# Shaping a minibinder against an Ornithinimicrobium repeat protein

The target is a TIGR03847 family repeat protein from Ornithinimicrobium: MADEVTVYDPPERCVAGSVGPPGQRTFFLQVSDGRRRTTISLEKEQVRLLGLSLVELVDEVAAIEGSVEAAARYVDTAPLDAPFEDDFRVQRLSVAWEAARGRVVVEAFDRPDVEDLLELDPTDDYPWTGRPPRAVSIVLEPARARAFAQRCTSSLEGGRPSCPFCGQPLDPTGHICPRANGYRR

The starting design is a 65-residue minibinder: FLDPDDVIEIDKDGIIYIYKSDGSYIVGKKSEFSREELREIMRSYVRQAILNGEKIPLYVFELIR

In silico complex, binder last:
Amino acid sequence: MADEVTVYDPPERCVAGSVGPPGQRTFFLQVSDGRRRTTISLEKEQVRLLGLSLVELVDEVAAIEGSVEAAARYVDTAPLDAPFEDDFRVQRLSVAWEAARGRVVVEAFDRPDVEDLLELDPTDDYPWTGRPPRAVSIVLEPARARAFAQRCTSSLEGGRPSCPFCGQPLDPTGHICPRANGYRR
Amino acid sequence: FLDPDDVIEIDKDGIIYIYKSDGSYIVGKKSEFSREELREIMRSYVRQAILNGEKIPLYVFELIR
Repeated sequence: MADEVTVYDPPERCVAGSVGPPGQRTFFLQVSDGRRRTTISLEKEQVRLLGLSLVELVDEVAAIEGSVEAAARYVDTAPLDAPFEDDFRVQRLSVAWEAARGRVVVEAFDRPDVEDLLELDPTDDYPWTGRPPRAVSIVLEPARARAFAQRCTSSLEGGRPSCPFCGQPLDPTGHICPRANGYRR
Repeated sequence: FLDPDDVIEIDKDGIIYIYKSDGSYIVGKKSEFSREELREIMRSYVRQAILNGEKIPLYVFELIR
């Protein structure tokens, strides 16, 4: 029985983005450190809400504690890393403030009924599935969480479009399609 | 609608409990509150969760809007 919980505290990279044609985009979160990468798929609305939720959370914490941190040094505008095969589909997201360390915690689960990653135990009985749910936990300082939220919001408008002929993601500077029948740019 | 000392609880089924300082409480589904009441409830819930280190499901933030 495998333990499917992955913790990034902190990650080296944490971004959102999308791949696909307008109206058919698949959204992803990508989280990595020097040894691992987790790619998880989710709905556009989940990405939108995550970005809004992180801003609201960090703003409320700043109001309570009287601090403001700049996000600019953590901005990541680079494209998602290929390949775009997901590790799991997100069914539930939550956020929290860990006051002891001053950190934002983002949790994503492949099951809607799992609410607390700290209670996941591979030896526990999981009557709804017969196996432990898959999850990722992402721990970010407030400035990084704000930058990640900005990336979530910007990704809603600017994912990589897919080539209509081959389905490969297009670069911002264009794409030479191996299947384009004389339609060179 | 809310008093500053009211305590907000939301159970796993999304039922909202508002505990008043006099020991009474209000209970209801999300649909039983006005949109403005829901915003106020959910803002209070977020503040309490931050102070208590509790996890916040994202639908709470959707209801603040």

The site on the target is a helix running from Glu45 to Ile64, together with the neighboring strand from Leu93 to Trp97. Leu49, Leu50, Leu57 and Val95 offer nonpolar surface, bordered by acidic residues such as Glu45, Glu56, Glu60 and Glu107.

The binder meets it with two helices and the loop between them. On the first helix, Ile50 nestles among target Leu57, Glu60, Val61, Ile64 and Trp97, while Arg47 forms a salt bridge with Glu60. In the loop, binder Ile56 makes a backbone hydrogen bond with target Val95. The second helix contributes Leu58, Phe61 and Glu62.

No experiment stands behind these structures or binding outcomes; all are predictions. Each variant is built from, and compared with, the best design so far, called the baseline.

## The nonpolar face of the second helix

The first variant changes binder Glu54 to Gln and Leu58 to Lys. Glu54 only brushes target Val95 and Ala96, whereas Leu58 sits against Leu49, Leu50, Leu93, Ser94 and Val95. For binding to the target, the pair is predicted to be very harmful. No reliable bound arrangement emerges. A likely cause is the cost of putting a charge in a mostly nonpolar pocket, though the two replacements are not separated.

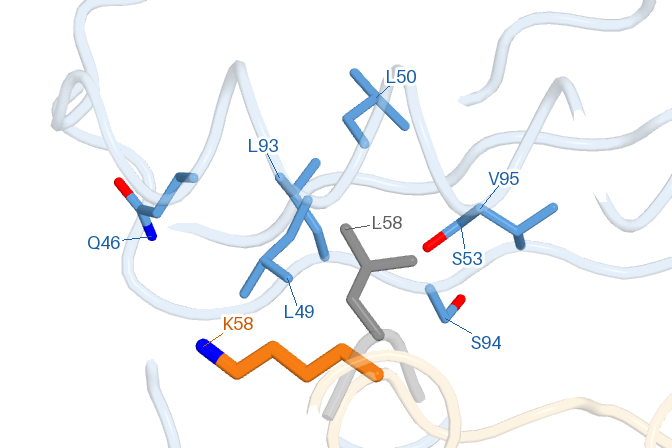
Binder Leu58 to Lys, with the old side chain gray, the new one orange and target residues, including Leu49, Leu50 and Leu93, blue. The close-ups each come from a single predicted structure, whose polar contacts are dashed; only those that persist from model to model count as bonds in the text.

Next come binder Leu51 to Ile and Phe61 to Trp. Leu51 grazes target Ile64, and Phe61 lies across Ser53, Glu56, Leu57 and Val95. Introduced together, these replacements give a predicted affinity that is severely compromised. Ile51 rests against target Ile64 and Trp61 keeps the old ring's partners, but binder Ile50 loses Ile64 and binder Leu58 loses Val95. Either new shape could be disturbing its neighbors' fit.

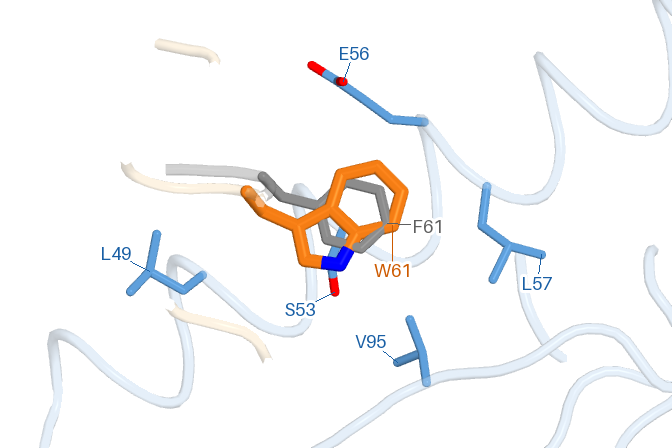
Binder Phe61 to Trp, beside target Ser53, Glu56, Leu57 and Val95.

Another variant pairs binder Glu54 to Thr, at the edge of target Val95 and Ala96, with Leu58 to Lys in the leucine-lined pocket. This binder is expected to bind far more weakly than the baseline. Again it has no dependable placement on the target. The lysine, shared with the first variant, is the stronger suspect.

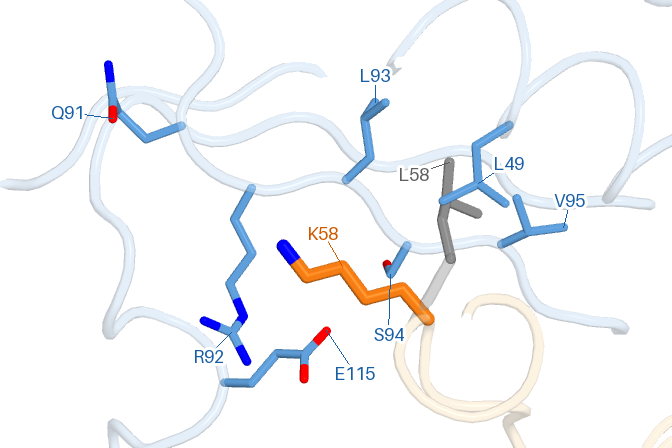
Binder Leu58 to Lys, with target Leu49, Arg92, Leu93 and Val95.

Binder Leu58 to Val, on its own, shortens the side chain that spans the target's helix and strand. For predicted binding, the replacement is inconsequential, and the baseline keeps leucine. Val58 touches target Leu49, Ser53 and Leu93 and makes a backbone hydrogen bond with Leu93, while binder Phe61 picks up Leu52. These contacts may make up for the shorter reach.

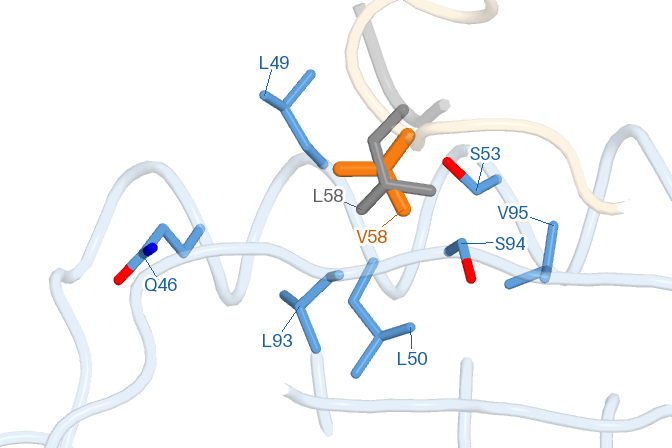
Binder Leu58 to Val, among target Leu49, Leu50, Ser53 and Leu93.

Binder Gly28 to Ala, on a strand with no lasting target contact, accompanies Leu58 to Tyr in the same pocket. Computed affinity is roughly conserved, and neither is adopted. Of the leucine's partners, Tyr58 retains only target Leu93, with which it also forms a backbone hydrogen bond. The binder's first helix may compensate: Arg39 and Met42 now reach target Glu56, and Val46 meets Leu57.

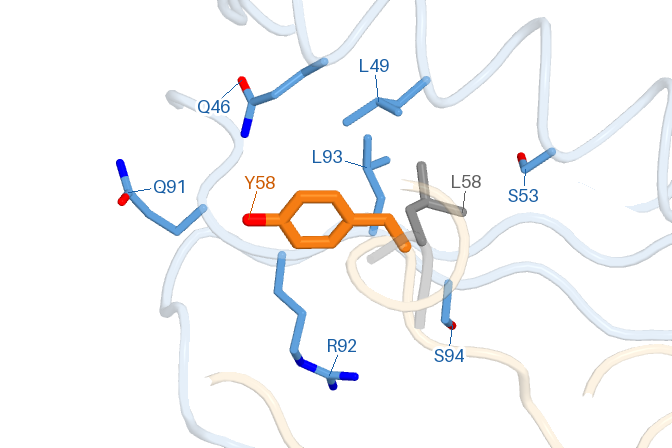
Binder Leu58 to Tyr, near target Leu49, Arg92, Leu93 and Ser94.

Binder Leu58 to Trp and Phe61 to Asn alter both the pocket residue and the ring over target Ser53 and Val95. This variant is predicted to bind much more weakly than the baseline. Its position on the target is uncertain, so any explanation rests on chemistry. Tryptophan may crowd the pocket, and a small polar asparagine is unlikely to cover the surface that phenylalanine does.

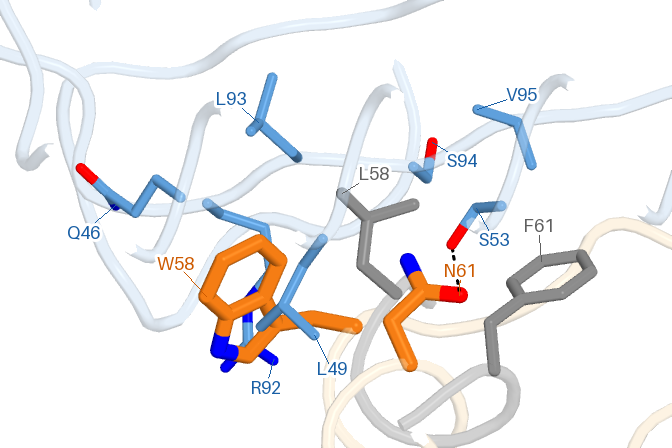
Binder Leu58 to Trp and Phe61 to Asn, with target Leu49, Ser53, Leu93 and Val95.

At the same two contact points, the next variant changes binder Leu58 to Phe and Phe61 to Asn. The modelled effect on binding is strongly harmful, again without a trustworthy complex. Since position 58 accepts an aromatic tyrosine in another variant, the shared Asn61 looks the likelier problem, although it is not tested alone.

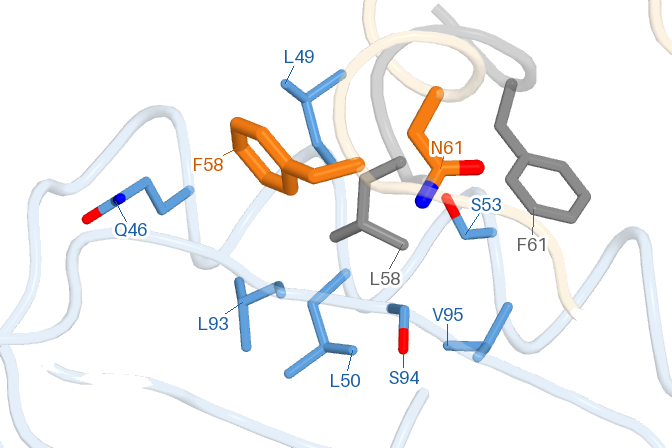
Binder Leu58 to Phe and Phe61 to Asn, with target Leu49, Leu50, Ser53 and Val95.

## The first helix and the loops

Binder Arg39 to Tyr replaces a first-helix residue that has no persistent target partner in the starting design. The replacement gives a greatly improved predicted affinity, and this variant becomes the baseline.

Tyr39 itself only skims target Glu56. Further along the helix, however, binder Met42 settles against Glu56, and Val46 against Leu57 and Glu60. Binder Glu62 no longer sits close to the like-charged target Glu45, though Leu58 gives up Val95. Tyrosine may help seat the whole helix. That is probably only part of the explanation, because the Tyr58 variant gains similar contacts without a predicted benefit.

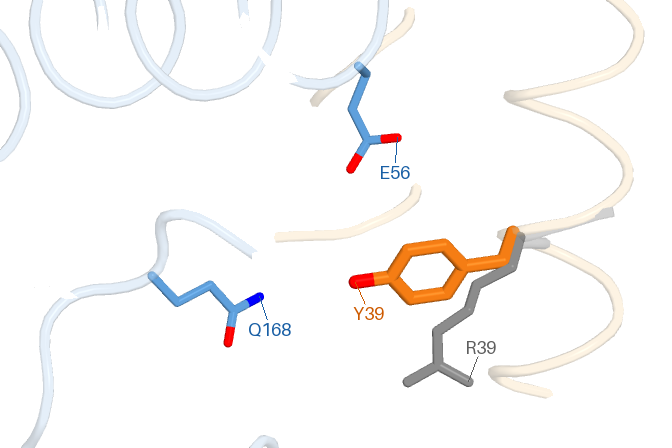
Binder Arg39 to Tyr, with the old binder overlaid on the new pose and target Glu56 and Gln168 shown.

With Tyr39 in place, binder Phe33 to Asp is combined with Met42 to Arg. Phe33 is a loop residue without a regular target contact, and Met42 leans on target Glu56. This binder is computed to bind far more weakly than the baseline. Neither new residue holds on to the target, binder Val46 loses Leu57 and Glu60, and Glu62 is back near target Glu45. Arginine finds no salt bridge despite the acidic surroundings. Losing the methionine's packing may unseat the helix, or Phe33 may matter to the binder's own fold.

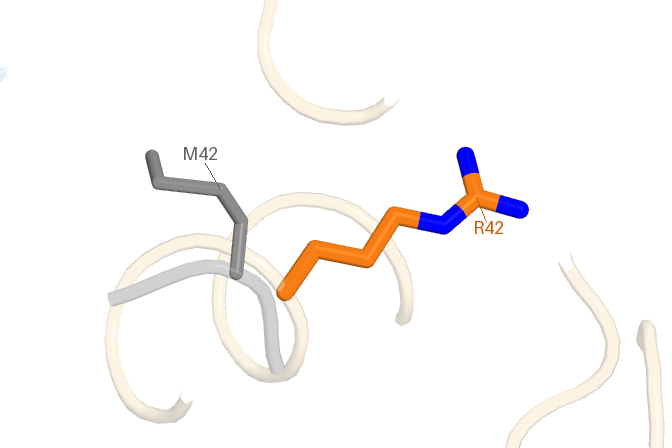
Binder Met42 to Arg, with the old binder overlaid on the new pose and no target residue near enough to draw.

Binder Phe33 to Lys comes with Lys55 to Met, which replaces a loop residue salt-bridged to target Glu107. For predicted binding, this combination is very harmful. Met55 spreads over target Ser94, Val95, Ala96 and Glu107, but the binder shifts, and its Met42 and Val46 let go of the target helix. The added loop packing, and a new salt bridge from binder Glu62 to target Arg48, apparently cannot repay the losses. Either replacement could drive the shift.

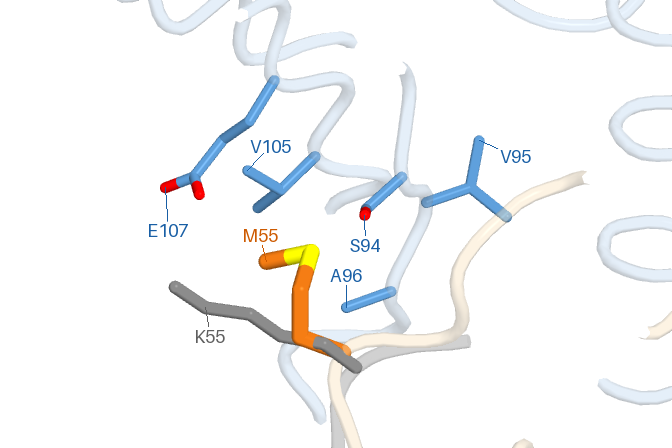
Binder Lys55 to Met, beside target Ser94, Val95, Ala96 and Glu107.

The next variant returns binder Tyr39 to Arg, at the fringe of target Glu56, and changes Arg65 to Gln. In the baseline, Arg65 pairs with target Glu45 and rests on Leu49. Together the replacements compromise predicted affinity. Neither new residue keeps a target contact, and the packing by binder Met42 and Val46 disappears. This fits the idea that Tyr39 supports the first helix, though the effect of Gln65 cannot be separated out.

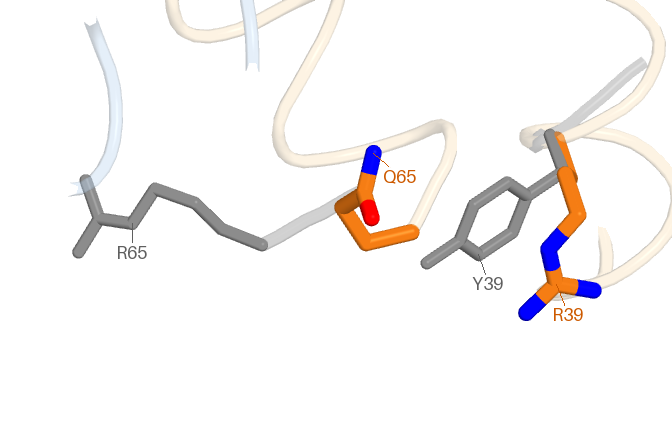
Binder Arg65 to Gln and Tyr39 to Arg, with the old binder overlaid on the new pose and no target residue within drawing range.

## Where the target's helix meets its strand

Binder Leu58 to Val is now tried on the Tyr39 baseline, where leucine touches target Leu49, Leu50, Ser53, Leu93 and Ser94. This binder is expected to bind about as strongly as the baseline, so leucine stays. Val58 preserves contact with all three target leucines and the backbone hydrogen bond to Leu93. In both backgrounds, a smaller nonpolar side chain seems sufficient.

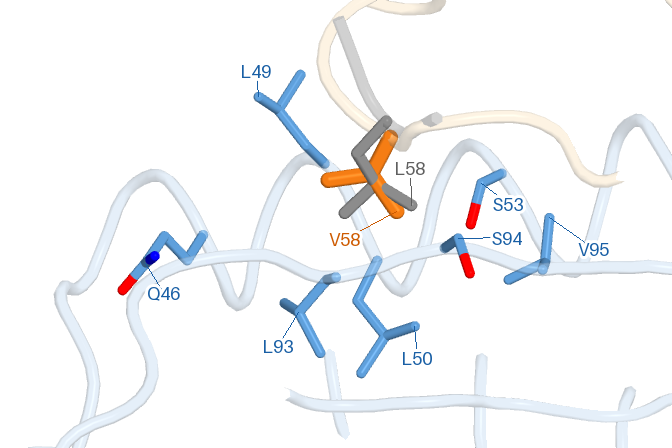
Binder Leu58 to Val, with target Leu49, Leu50, Leu93 and Ser94.

Binder Phe61 to His exchanges the ring lying on target Ser53, Glu56 and Val95 for a smaller, polar one. The predicted harm to binding is large. His61 hydrogen bonds to Ser53 and still touches Glu56, but no longer reaches Val95. Binder Val46 also loses target Leu57, and binder Ile64 loses Glu56. A hydrogen bond appears to be a poor trade for nonpolar coverage here.

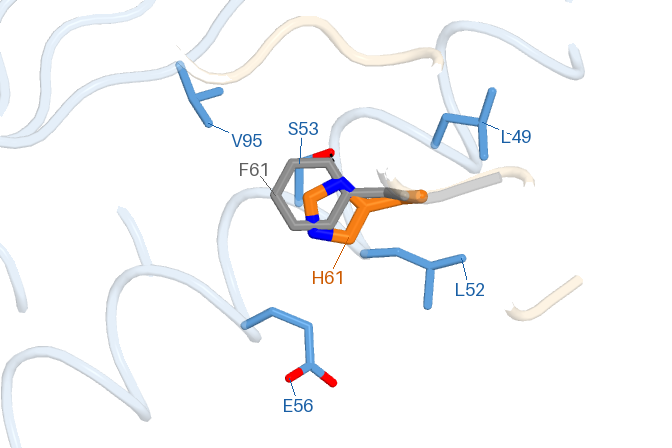
Binder Phe61 to His, near target Leu52, Ser53, Glu56 and Val95.

## The charged rim

Binder Arg35 to Glu is paired with Arg65 to Asn. Arg35, on the first helix, has no stable target partner, while the terminal Arg65 contacts target Glu45 and Leu49. Introduced into the binder, the pair improves predicted affinity, and both join Tyr39 in the baseline.

Asn65 hydrogen bonds to target Glu45 and Arg48 while staying against Leu49. An amide can both donate and accept hydrogen bonds, which may suit this patch of mixed charge. Gln65 makes no such contacts in its variant, so side-chain length or the presence of Tyr39 may also matter. Elsewhere, binder Lys12 gains target Asp116 and Glu119. Glu35 does not engage the target, but an indirect contribution remains possible.

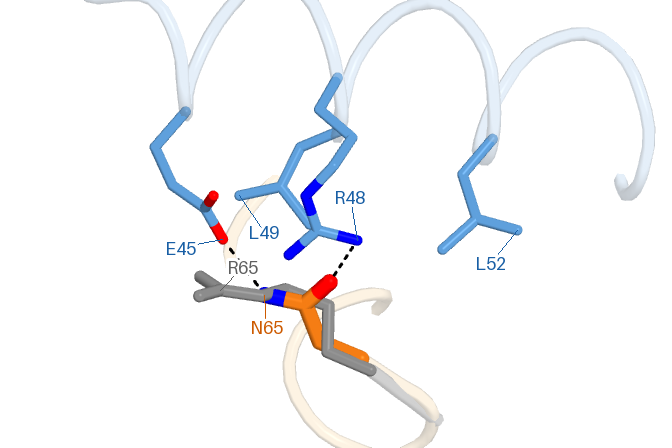
Binder Arg65 to Asn, with target Glu45, Arg48, Leu49 and Leu52.

Binder Lys12 to Met changes the loop residue that now lies against target Asp116 and forms a salt bridge with Glu119. This variant is modelled to bind about as well as the baseline, which keeps lysine. Met12 holds the Asp116 contact without the salt bridge, suggesting that the charge pair adds little, as is common where water competes for the charges.

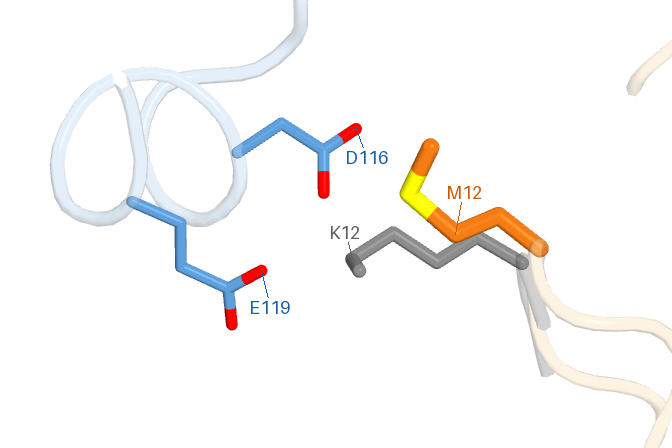
Binder Lys12 to Met, beside target Asp116 and Glu119.

## The aromatic contact over target Ser53

Binder Phe61 to Trp, this time alone, enlarges the ring on target Ser53, Glu56 and Val95. For binding, the replacement is predicted to be very harmful, and phenylalanine stays. Trp61 keeps those partners and adds Leu52, but binder Leu58 loses Ser53 and Ser94, and Lys12 loses its bridge to Glu119. The extra bulk probably disturbs the surrounding fit, and could also account for the earlier Trp61 result.

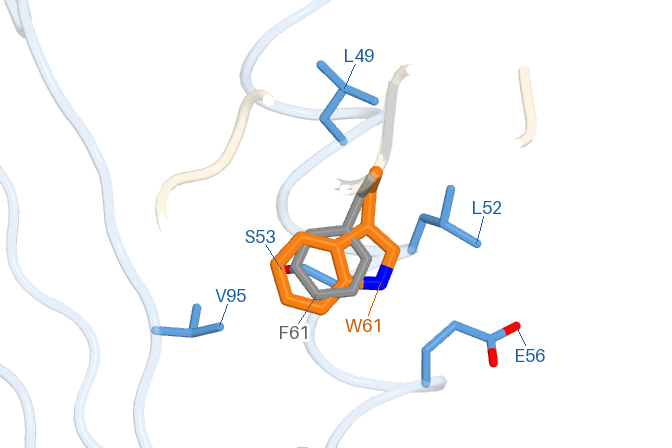
Binder Phe61 to Trp, with target Leu52, Ser53, Glu56 and Val95.

## The whole interface

The best design carries Arg35 to Glu, Arg39 to Tyr and Arg65 to Asn, and is predicted to bind far better than the start, with a confidently modelled interface.

Its sequence is: FLDPDDVIEIDKDGIIYIYKSDGSYIVGKKSEFSEEELYEIMRSYVRQAILNGEKIPLYVFELIN

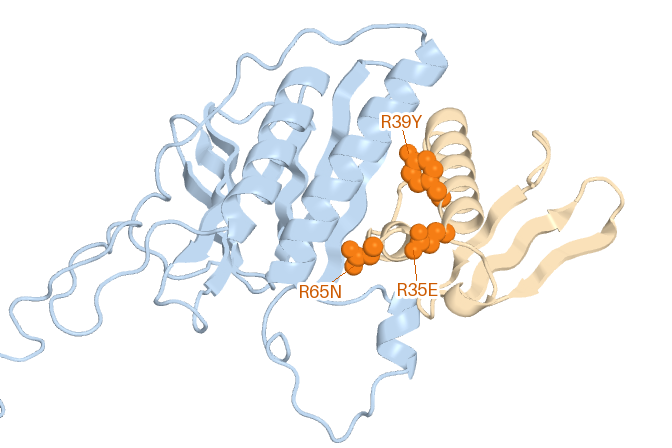
The final complex, with the target pale blue, the binder pale orange and side chains that differ from the start as orange spheres.

The predictions favor a nonpolar center built from binder Ile50, Leu58 and Phe61, with backbone hydrogen bonds from Ile56 and Leu58 to the target strand. Ile50 and Ile56 are never varied, so their roles are inferred from structure. Position 61 prefers phenylalanine to both tryptophan and histidine. Position 58 is more forgiving, accepting valine and, in one paired variant, tyrosine.

Along the binder's first helix, the models favor tyrosine at 39, which hydrogen bonds to target Glu56 in the final complex. Met42 and Val46 lie against the target helix, and Arg43 and Arg47 pair with target Glu60. At the rim, the favored design keeps Lys55 opposite target Glu107 and has the short amide Asn65, introduced together with Glu35. Position 12 takes lysine or methionine.

The predictions argue against lysine at 58, asparagine at 61 and the tested combinations that put a charge at 33, although each appears only alongside another replacement. More broadly, they disfavor gaining a local contact at the expense of the packing that holds the binder's two helices on the target.